The starting design is a 94-residue minibinder that lays two helices against the FKBP-type PPIase domain of trigger factor from Campylobacter jejuni.

Target: GDFAKFDFEGFVDDKAFEGGKAENYVLEIGSKQFIPGFEDGMVGMKIGEEKDIKVTFPKEYGAAHLADKDAVFKVKLHEIQELKIP

Starting design: GGLSREELLRAIKRRIAKDNIRQPAAHFLAALRRRARGPSPDNDDAIDFVRILILSFLRSFRGSRAAARLRRRLRAGSTDADAFERLFERLFRE

A model of the two together, with the target as the first chain:
């Protein structure tokens, strides 16, 4: 499938976390490898677009107190590219 | 001889996954070391946020012994930054 390259910055209750941002992250579209609901929010984004994507953190061990909070990712899409094998 | 198309694609995807995890891993280690100097609600939230990200990214590492050990420690709530650092370094070398 296609790969998206993007920046993201995560917020919980309007507070940014230093470890919650990354630049030039590359995600295979449809892989569901990122936080649940994130890829659904990226559907229809255009190259160069910035979008706030709302997600709910899953109840995983060690992070249950975040599961009921609203999280927002500010996303900037840089590229969509097809991975080609020569 | 040589790699099949499927094997090459898997290798490329593993490299992408390793590159993706570098920034979160660095932030996680820094946050754990900050916590060792004293608890902070903001830093504890950052640790848990990045823990979720790393667990998500580790789904791309099927068959990796380092990733399996990382997942176990992350799920157990370990705060041993030196152990995590050694496991991340091993993951990057695999």
């Amino acid at each position: 499938g296609d790969f998206a390259k993007f920046d993201f910055e995560g917020f919980v209750d309007d507070k940014a976390f230093e470890g919650g941002k990354a630049e030039n992250y590359v995600l295979e579209i449809g892989s569901k490898q990122f936080i649940p609901g994130f890829e659904d929010g990226m559907v229809g984004m255009k190259i160069g677009e910035e979008k706030d994507i709302k997600v709910t953190f899953p109840k995983e061990y060690g992070a249950a107190h975040l599961a009921d909070k609203d999280a927002v990712f500010k996303v900037k899409l840089h590229e969509i590219q097809e991975l080609k094998i020569p | 001889g040589g790699l099949s198309r499927e094997e090459l694609l898997r290798a490329i995807k593993r490299r992408i996954a390793k590159d993706n995890i570098r920034q979160p891993a660095a932030h996680f280690l820094a946050a754990l070391r900050r916590r060792a100097r004293g608890p902070s609600p903001d830093n504890d939230d950052a640790i848990d946020f990045v823990r979720i990200l790393i667990l998500s990214f580790l789904r791309s590492f099927r068959g990796s012994r380092a990733a399996a050990r990382l997942r176990r420690r992350l799920r157990a709530g370990s705060t041993d930054a030196d152990a995590f650092e050694r496991l991340f370094e091993r993951l990057f070398r695999e």

The binder's first helix runs along the target's strands, resting Ile16 on target Phe3 and Val26. Its second helix sets Phe49 among several target phenylalanines and reaches the loops around target Phe34 and His65. Nothing here was measured: structures and outcomes alike are computed predictions. Each mutant is built on the current lead, initially the starting design.

## F57N

Against the current lead, F57N is predicted to make a far poorer binder. Binder Phe57, on the second helix, lies against target Tyr25 and Phe34. With the smaller, polar asparagine, the binder cannot be placed reliably, so this particular sequence may depend on that aromatic packing.

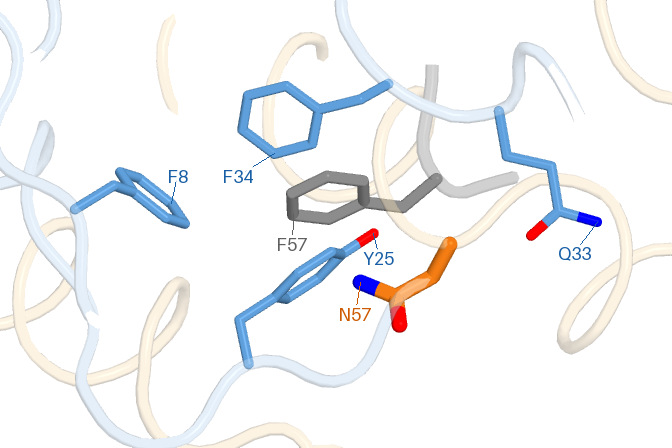
F57N overlaid on the earlier pose, with the old side chain gray, the new one orange, and target Phe8, Tyr25, Gln33 and Phe34 blue. Here and below, any dashes link polar atoms that lie close in one sampled model; the description keeps to bonds found in a majority of the models.

## N20H

The prediction for N20H is severely impaired binding. Binder Asn20, on the first helix, touches target Tyr25 and Val26 and hydrogen-bonds to the Val26 backbone. A bulkier histidine ring may not fit that arrangement, though the mutant's position is too uncertain to tell.

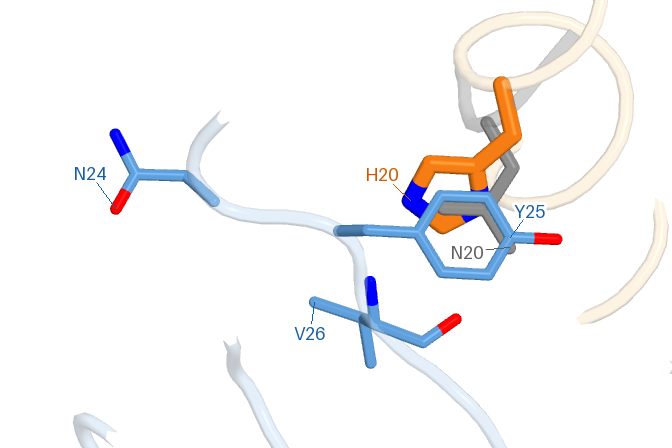
N20H beside target Asn24, Tyr25 and Val26.

## K13F/D42S

Given K13F/D42S, the mutant is expected to fall far short of the current lead. Binder Lys13 contacts target Phe3 and forms a salt bridge with Glu28, while binder Asp42 pairs with target Lys15. Both charges disappear and no dependable complex emerges, but neither replacement can be blamed alone.

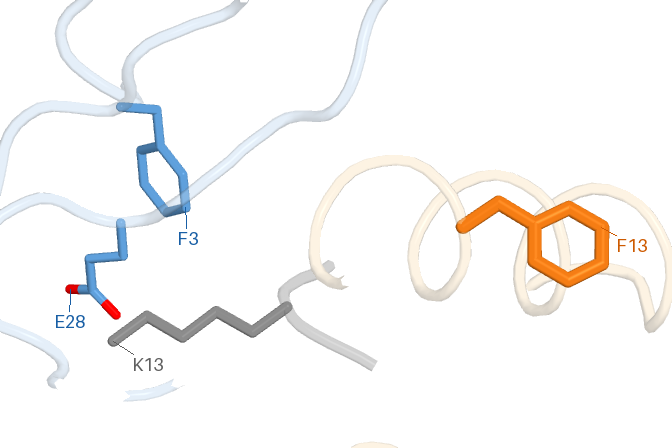
K13F overlaid on the earlier pose, near target Phe3 and Glu28.

## L55Q

After L55Q, the binder is predicted to hold on much more loosely. Binder Leu55, on the second helix, has no consistent contact with the target, and the mutant's placement is unclear. The contacts do not explain this loss.

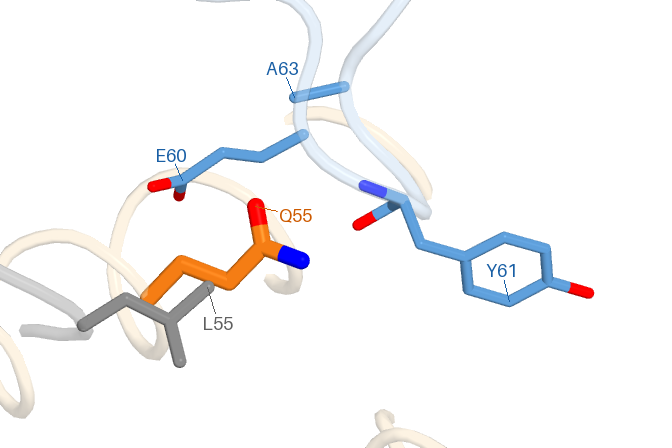
L55Q overlaid on the earlier pose, near target Glu60, Tyr61 and Ala63.

## R5T

For R5T, predicted binding is sharply down. Binder Arg5, early in the first helix, leans on target Ile85 and hydrogen-bonds to its backbone. Threonine is probably too short to do the same, although there is no trustworthy structure to check.

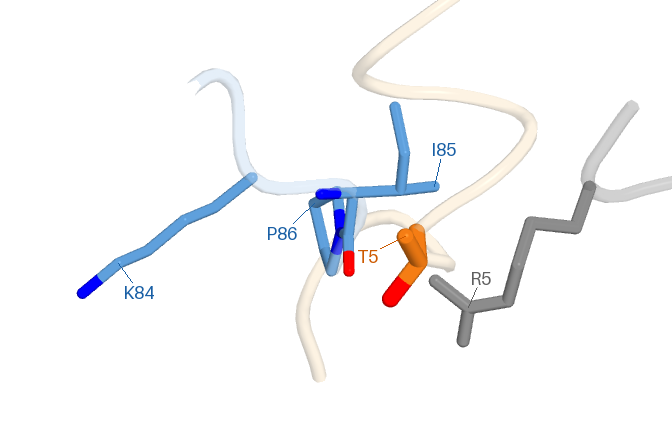
R5T overlaid on the earlier pose, near target Lys84, Ile85 and Pro86.

## D45M/V50N

The computed effect of D45M/V50N is positive for binding, and this mutant becomes the current lead. On the second helix, Asp45 touched target Phe17 and hydrogen-bonded to His65; Met45 instead packs against target His65 and Leu66. Binder Val50 rested on target Gly19, whereas Asn50 hydrogen-bonds to that glycine's backbone.

Nearby, binder Asp44, Ala46 and Asp48 gain contacts, while Arg5 and Phe49 lose some. A flexible nonpolar chain plausibly suits the leucine, and an amide the accessible backbone, but their contributions cannot be separated.

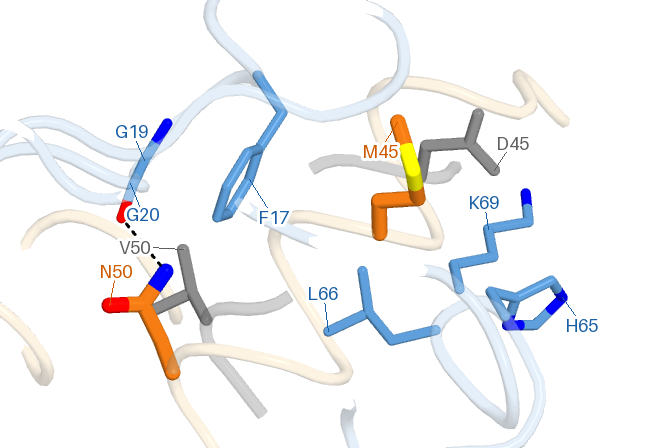
D45M/V50N with target Phe17, Gly19, Gly20, His65, Leu66 and Lys69.

## I16L/H27K

I16L/H27K is predicted to leave a poorer binder than the current lead. On the first helix, Leu16 keeps isoleucine's contact with target Phe3 but loses Val26. Binder Lys27, like the histidine, touches target Gly19 and bonds to the Lys21 backbone. Elsewhere, binder Ser56 gains target Gln33 and binder Arg75 leaves target Tyr61. Leucine's different branching may be the problem, but it is not tested alone.

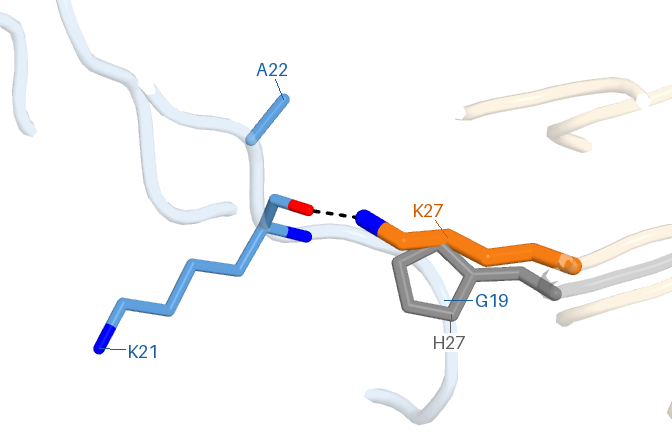
H27K beside target Gly19, Lys21 and Ala22.

## R59V

Modelling R59V gives greatly impaired binding. Binder Arg59, late in the second helix, only grazes target Lys32 and Gln33, yet the valine mutant finds no convincing position on the target. Such faint contacts do not account for so large a drop.

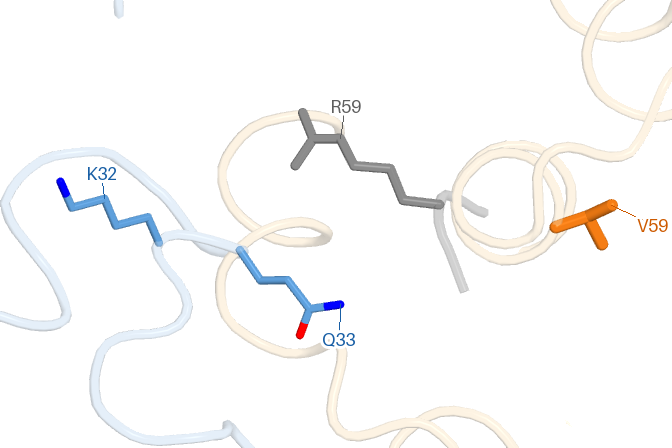
R59V overlaid on the earlier pose, near target Lys32 and Gln33.

## I52M

With I52M, the mutant is expected to surpass the current lead, and the replacement is carried forward. Binder Ile52, on the second helix, hardly reaches target Phe57 and Ala63. Met52 settles against target Ile35 and Phe57, suggesting that a longer, flexible chain fills this hydrophobic patch better. The gain comes despite binder Arg75 losing target Tyr61.

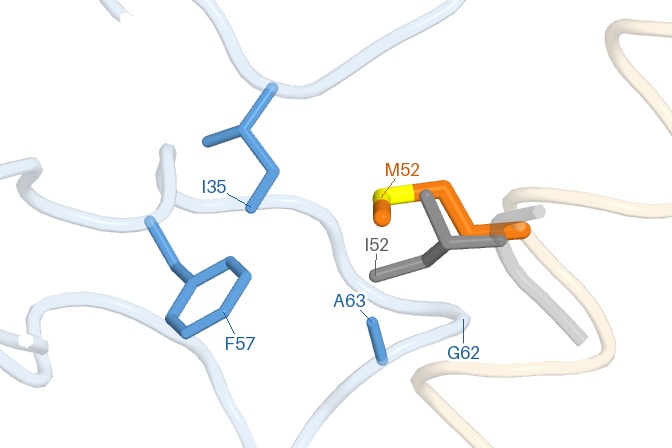
I52M among target Ile35, Phe57, Gly62 and Ala63.

## N20E

After N20E, the modelled grip is looser than the current lead's. Binder Glu20 keeps asparagine's packing and backbone hydrogen bond with target Val26 but lets go of Tyr25. Binder Arg5, Lys13 and Ile16 also lose contact with target Ile85, Phe3 and Val26, respectively. The longer, charged side chain may preserve its bond at the cost of the first helix's fit.

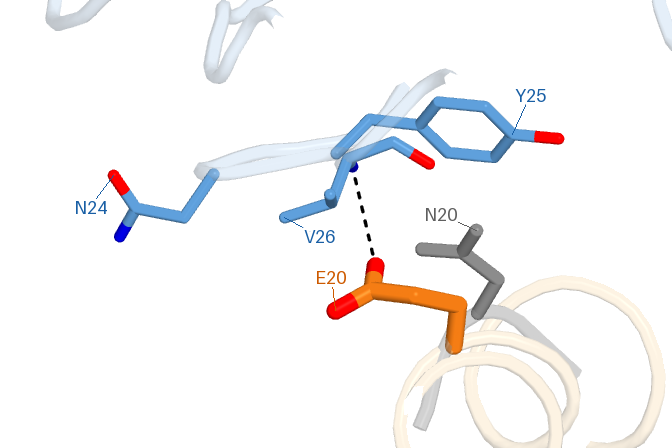
N20E beside target Asn24, Tyr25 and Val26.

## D42M/A46L

The prediction for D42M/A46L is that binding is steeply down. Binder Asp42 skimmed target Glu18 and binder Ala46 packed against it. Now both new side chains meet target Phe17, and Leu46 also reaches target Gly19. Meanwhile, binder Arg34 loses its packing and salt bridge with target Glu18, and binder Met45 loses target Phe17. The added bulk may displace better interactions than it supplies.

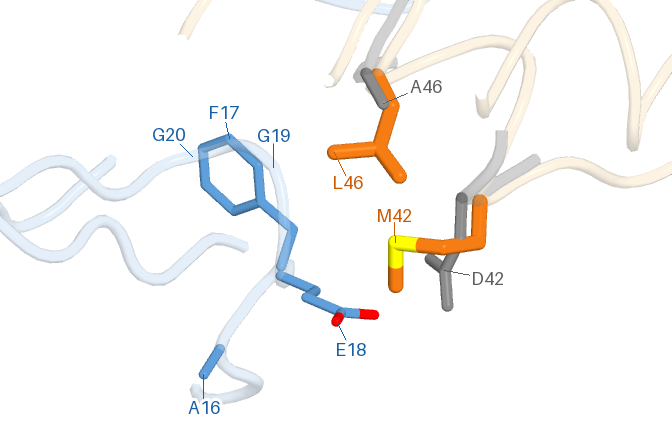
D42M/A46L with target Ala16, Phe17, Glu18, Gly19 and Gly20.

## D48G

The computed outcome of D48G is roughly flat, so the current lead stays. Binder Asp48 contacts target Ala63, His65 and Leu66, with hydrogen bonds to His65 and the loop's backbone. Gly48 merely brushes target Ala63, while binder Met52 picks up target Gly62. Those hydrogen bonds may only just repay the cost of pulling a charged group out of water.

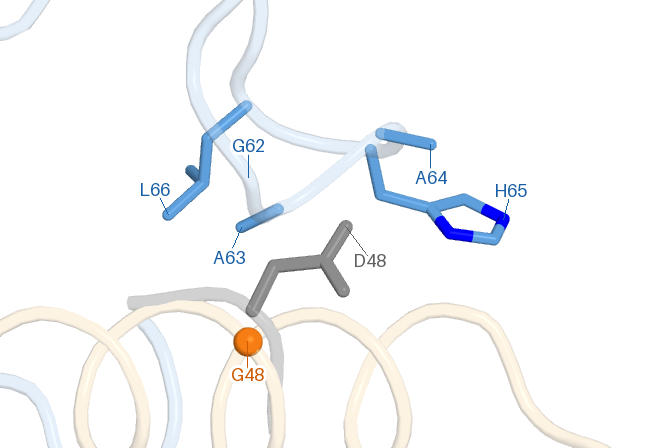
D48G facing target Gly62, Ala63, Ala64, His65 and Leu66.

## P24W

Against the current lead, P24W is predicted to give a weaker binder. Binder Pro24, in the first helix, touches target Tyr25. Tryptophan keeps that contact, adds a hydrogen bond to it and reaches target Phe34, while binder Phe49 gains target Gly19. These extra contacts leave the decline unexplained.

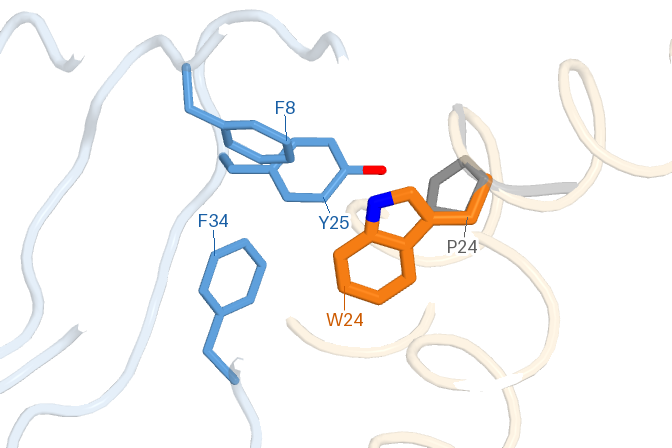
P24W beside target Phe8, Tyr25 and Phe34.

## L53E

Modelling L53E gives essentially unaltered binding, and the replacement is not kept. Like leucine, Glu53 on the second helix packs against target Phe34, and it adds a hydrogen bond to target Tyr25. That gain may be offset as binder Asn20 slips off target Tyr25 and binder Met45 off target Phe17.

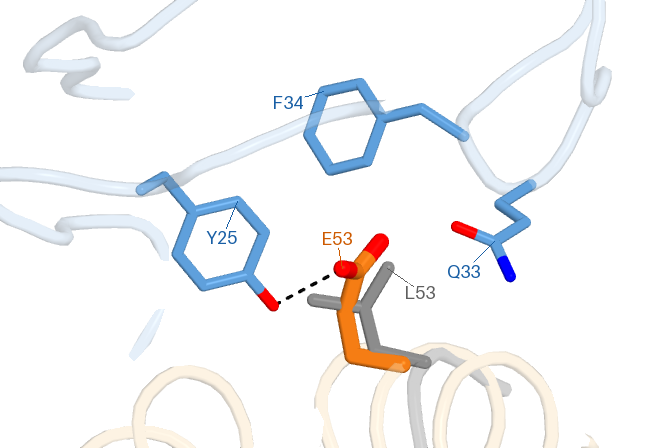
L53E beside target Tyr25, Gln33 and Phe34.

## F57N on the current lead

Given F57N, the mutant is expected to far surpass the current lead, and it takes over. Binder Phe57 here lies against target Tyr25 and Gln33; Asn57 trades that packing for a hydrogen bond to the tyrosine, whose hydroxyl is a natural partner for an amide.

The same replacement was strongly disfavored in the starting design. The difference is D45M/V50N and I52M, which may anchor the second helix well enough for a small polar residue to find its partner.

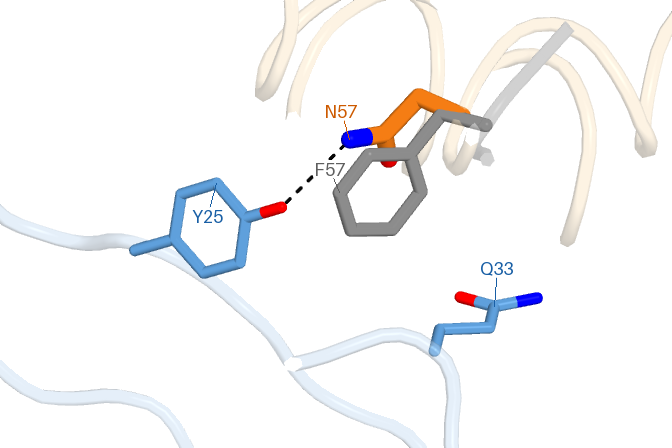
F57N beside target Tyr25 and Gln33.

## R59P

After R59P, the binder is predicted to hold on about as tightly as the current lead, which stays in place. Binder Arg59 lightly touches target Ser31 and Gln33. Proline makes no lasting contact, and binder Ser56 loses its hydrogen bond to the target's Gln33 backbone. The contacts do not show why proline is tolerated here when valine, in an earlier lead, was not.

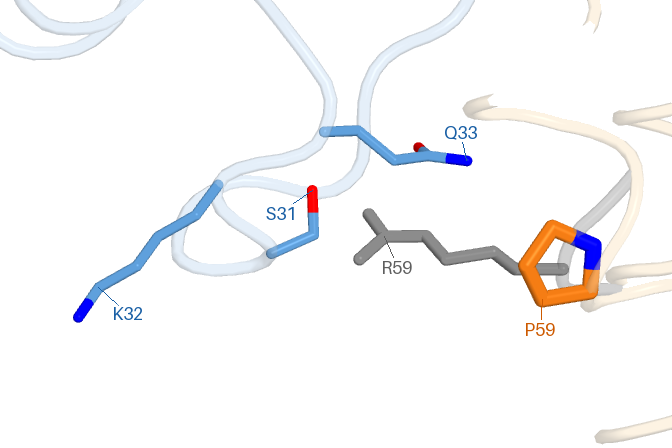
R59P near target Ser31, Lys32 and Gln33.

## What this target wants

The best design overall carries D45M/V50N/I52M/F57N. It has a confidently modelled interface and is predicted to bind far better than the start.

Final design: GGLSREELLRAIKRRIAKDNIRQPAAHFLAALRRRARGPSPDNDMAIDFNRMLILSNLRSFRGSRAAARLRRRLRAGSTDADAFERLFERLFRE

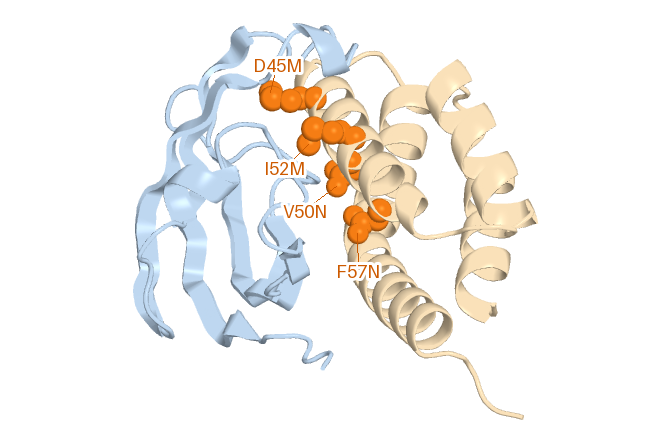
The final complex, with the target pale blue, the binder pale orange and the side chains of D45M/V50N/I52M/F57N as orange spheres.

On the binder's first helix, the predictions favor keeping the original fit: long Arg5 against target Ile85, positive Lys13 by target Glu28, branched Ile16 on target Phe3 and Val26, and compact Asn20 at the target's Val26 backbone. The evidence for positions 13 and 16 comes only from paired replacements.

On the second helix, they favor flexible hydrophobic side chains around Phe49, which sits in the target's aromatic cluster and was never varied. In the final complex, Met45 covers target Phe17 and Leu66, and Met52 meets target Ile35 and Tyr61. Small amides supply hydrogen bonds, from Asn50 to the target's Gly19 backbone and from Asn57 to target Tyr25. Met45 and Asn50 are supported only as a pair, and Asn57 only with the other replacements present.

The predictions tolerate glycine at binder position 48 and glutamate at 53. They argue against histidine or glutamate at 20, tryptophan at 24, added bulk at 42 and 46 together and, in the leads where they were tried, glutamine at 55 and valine at 59.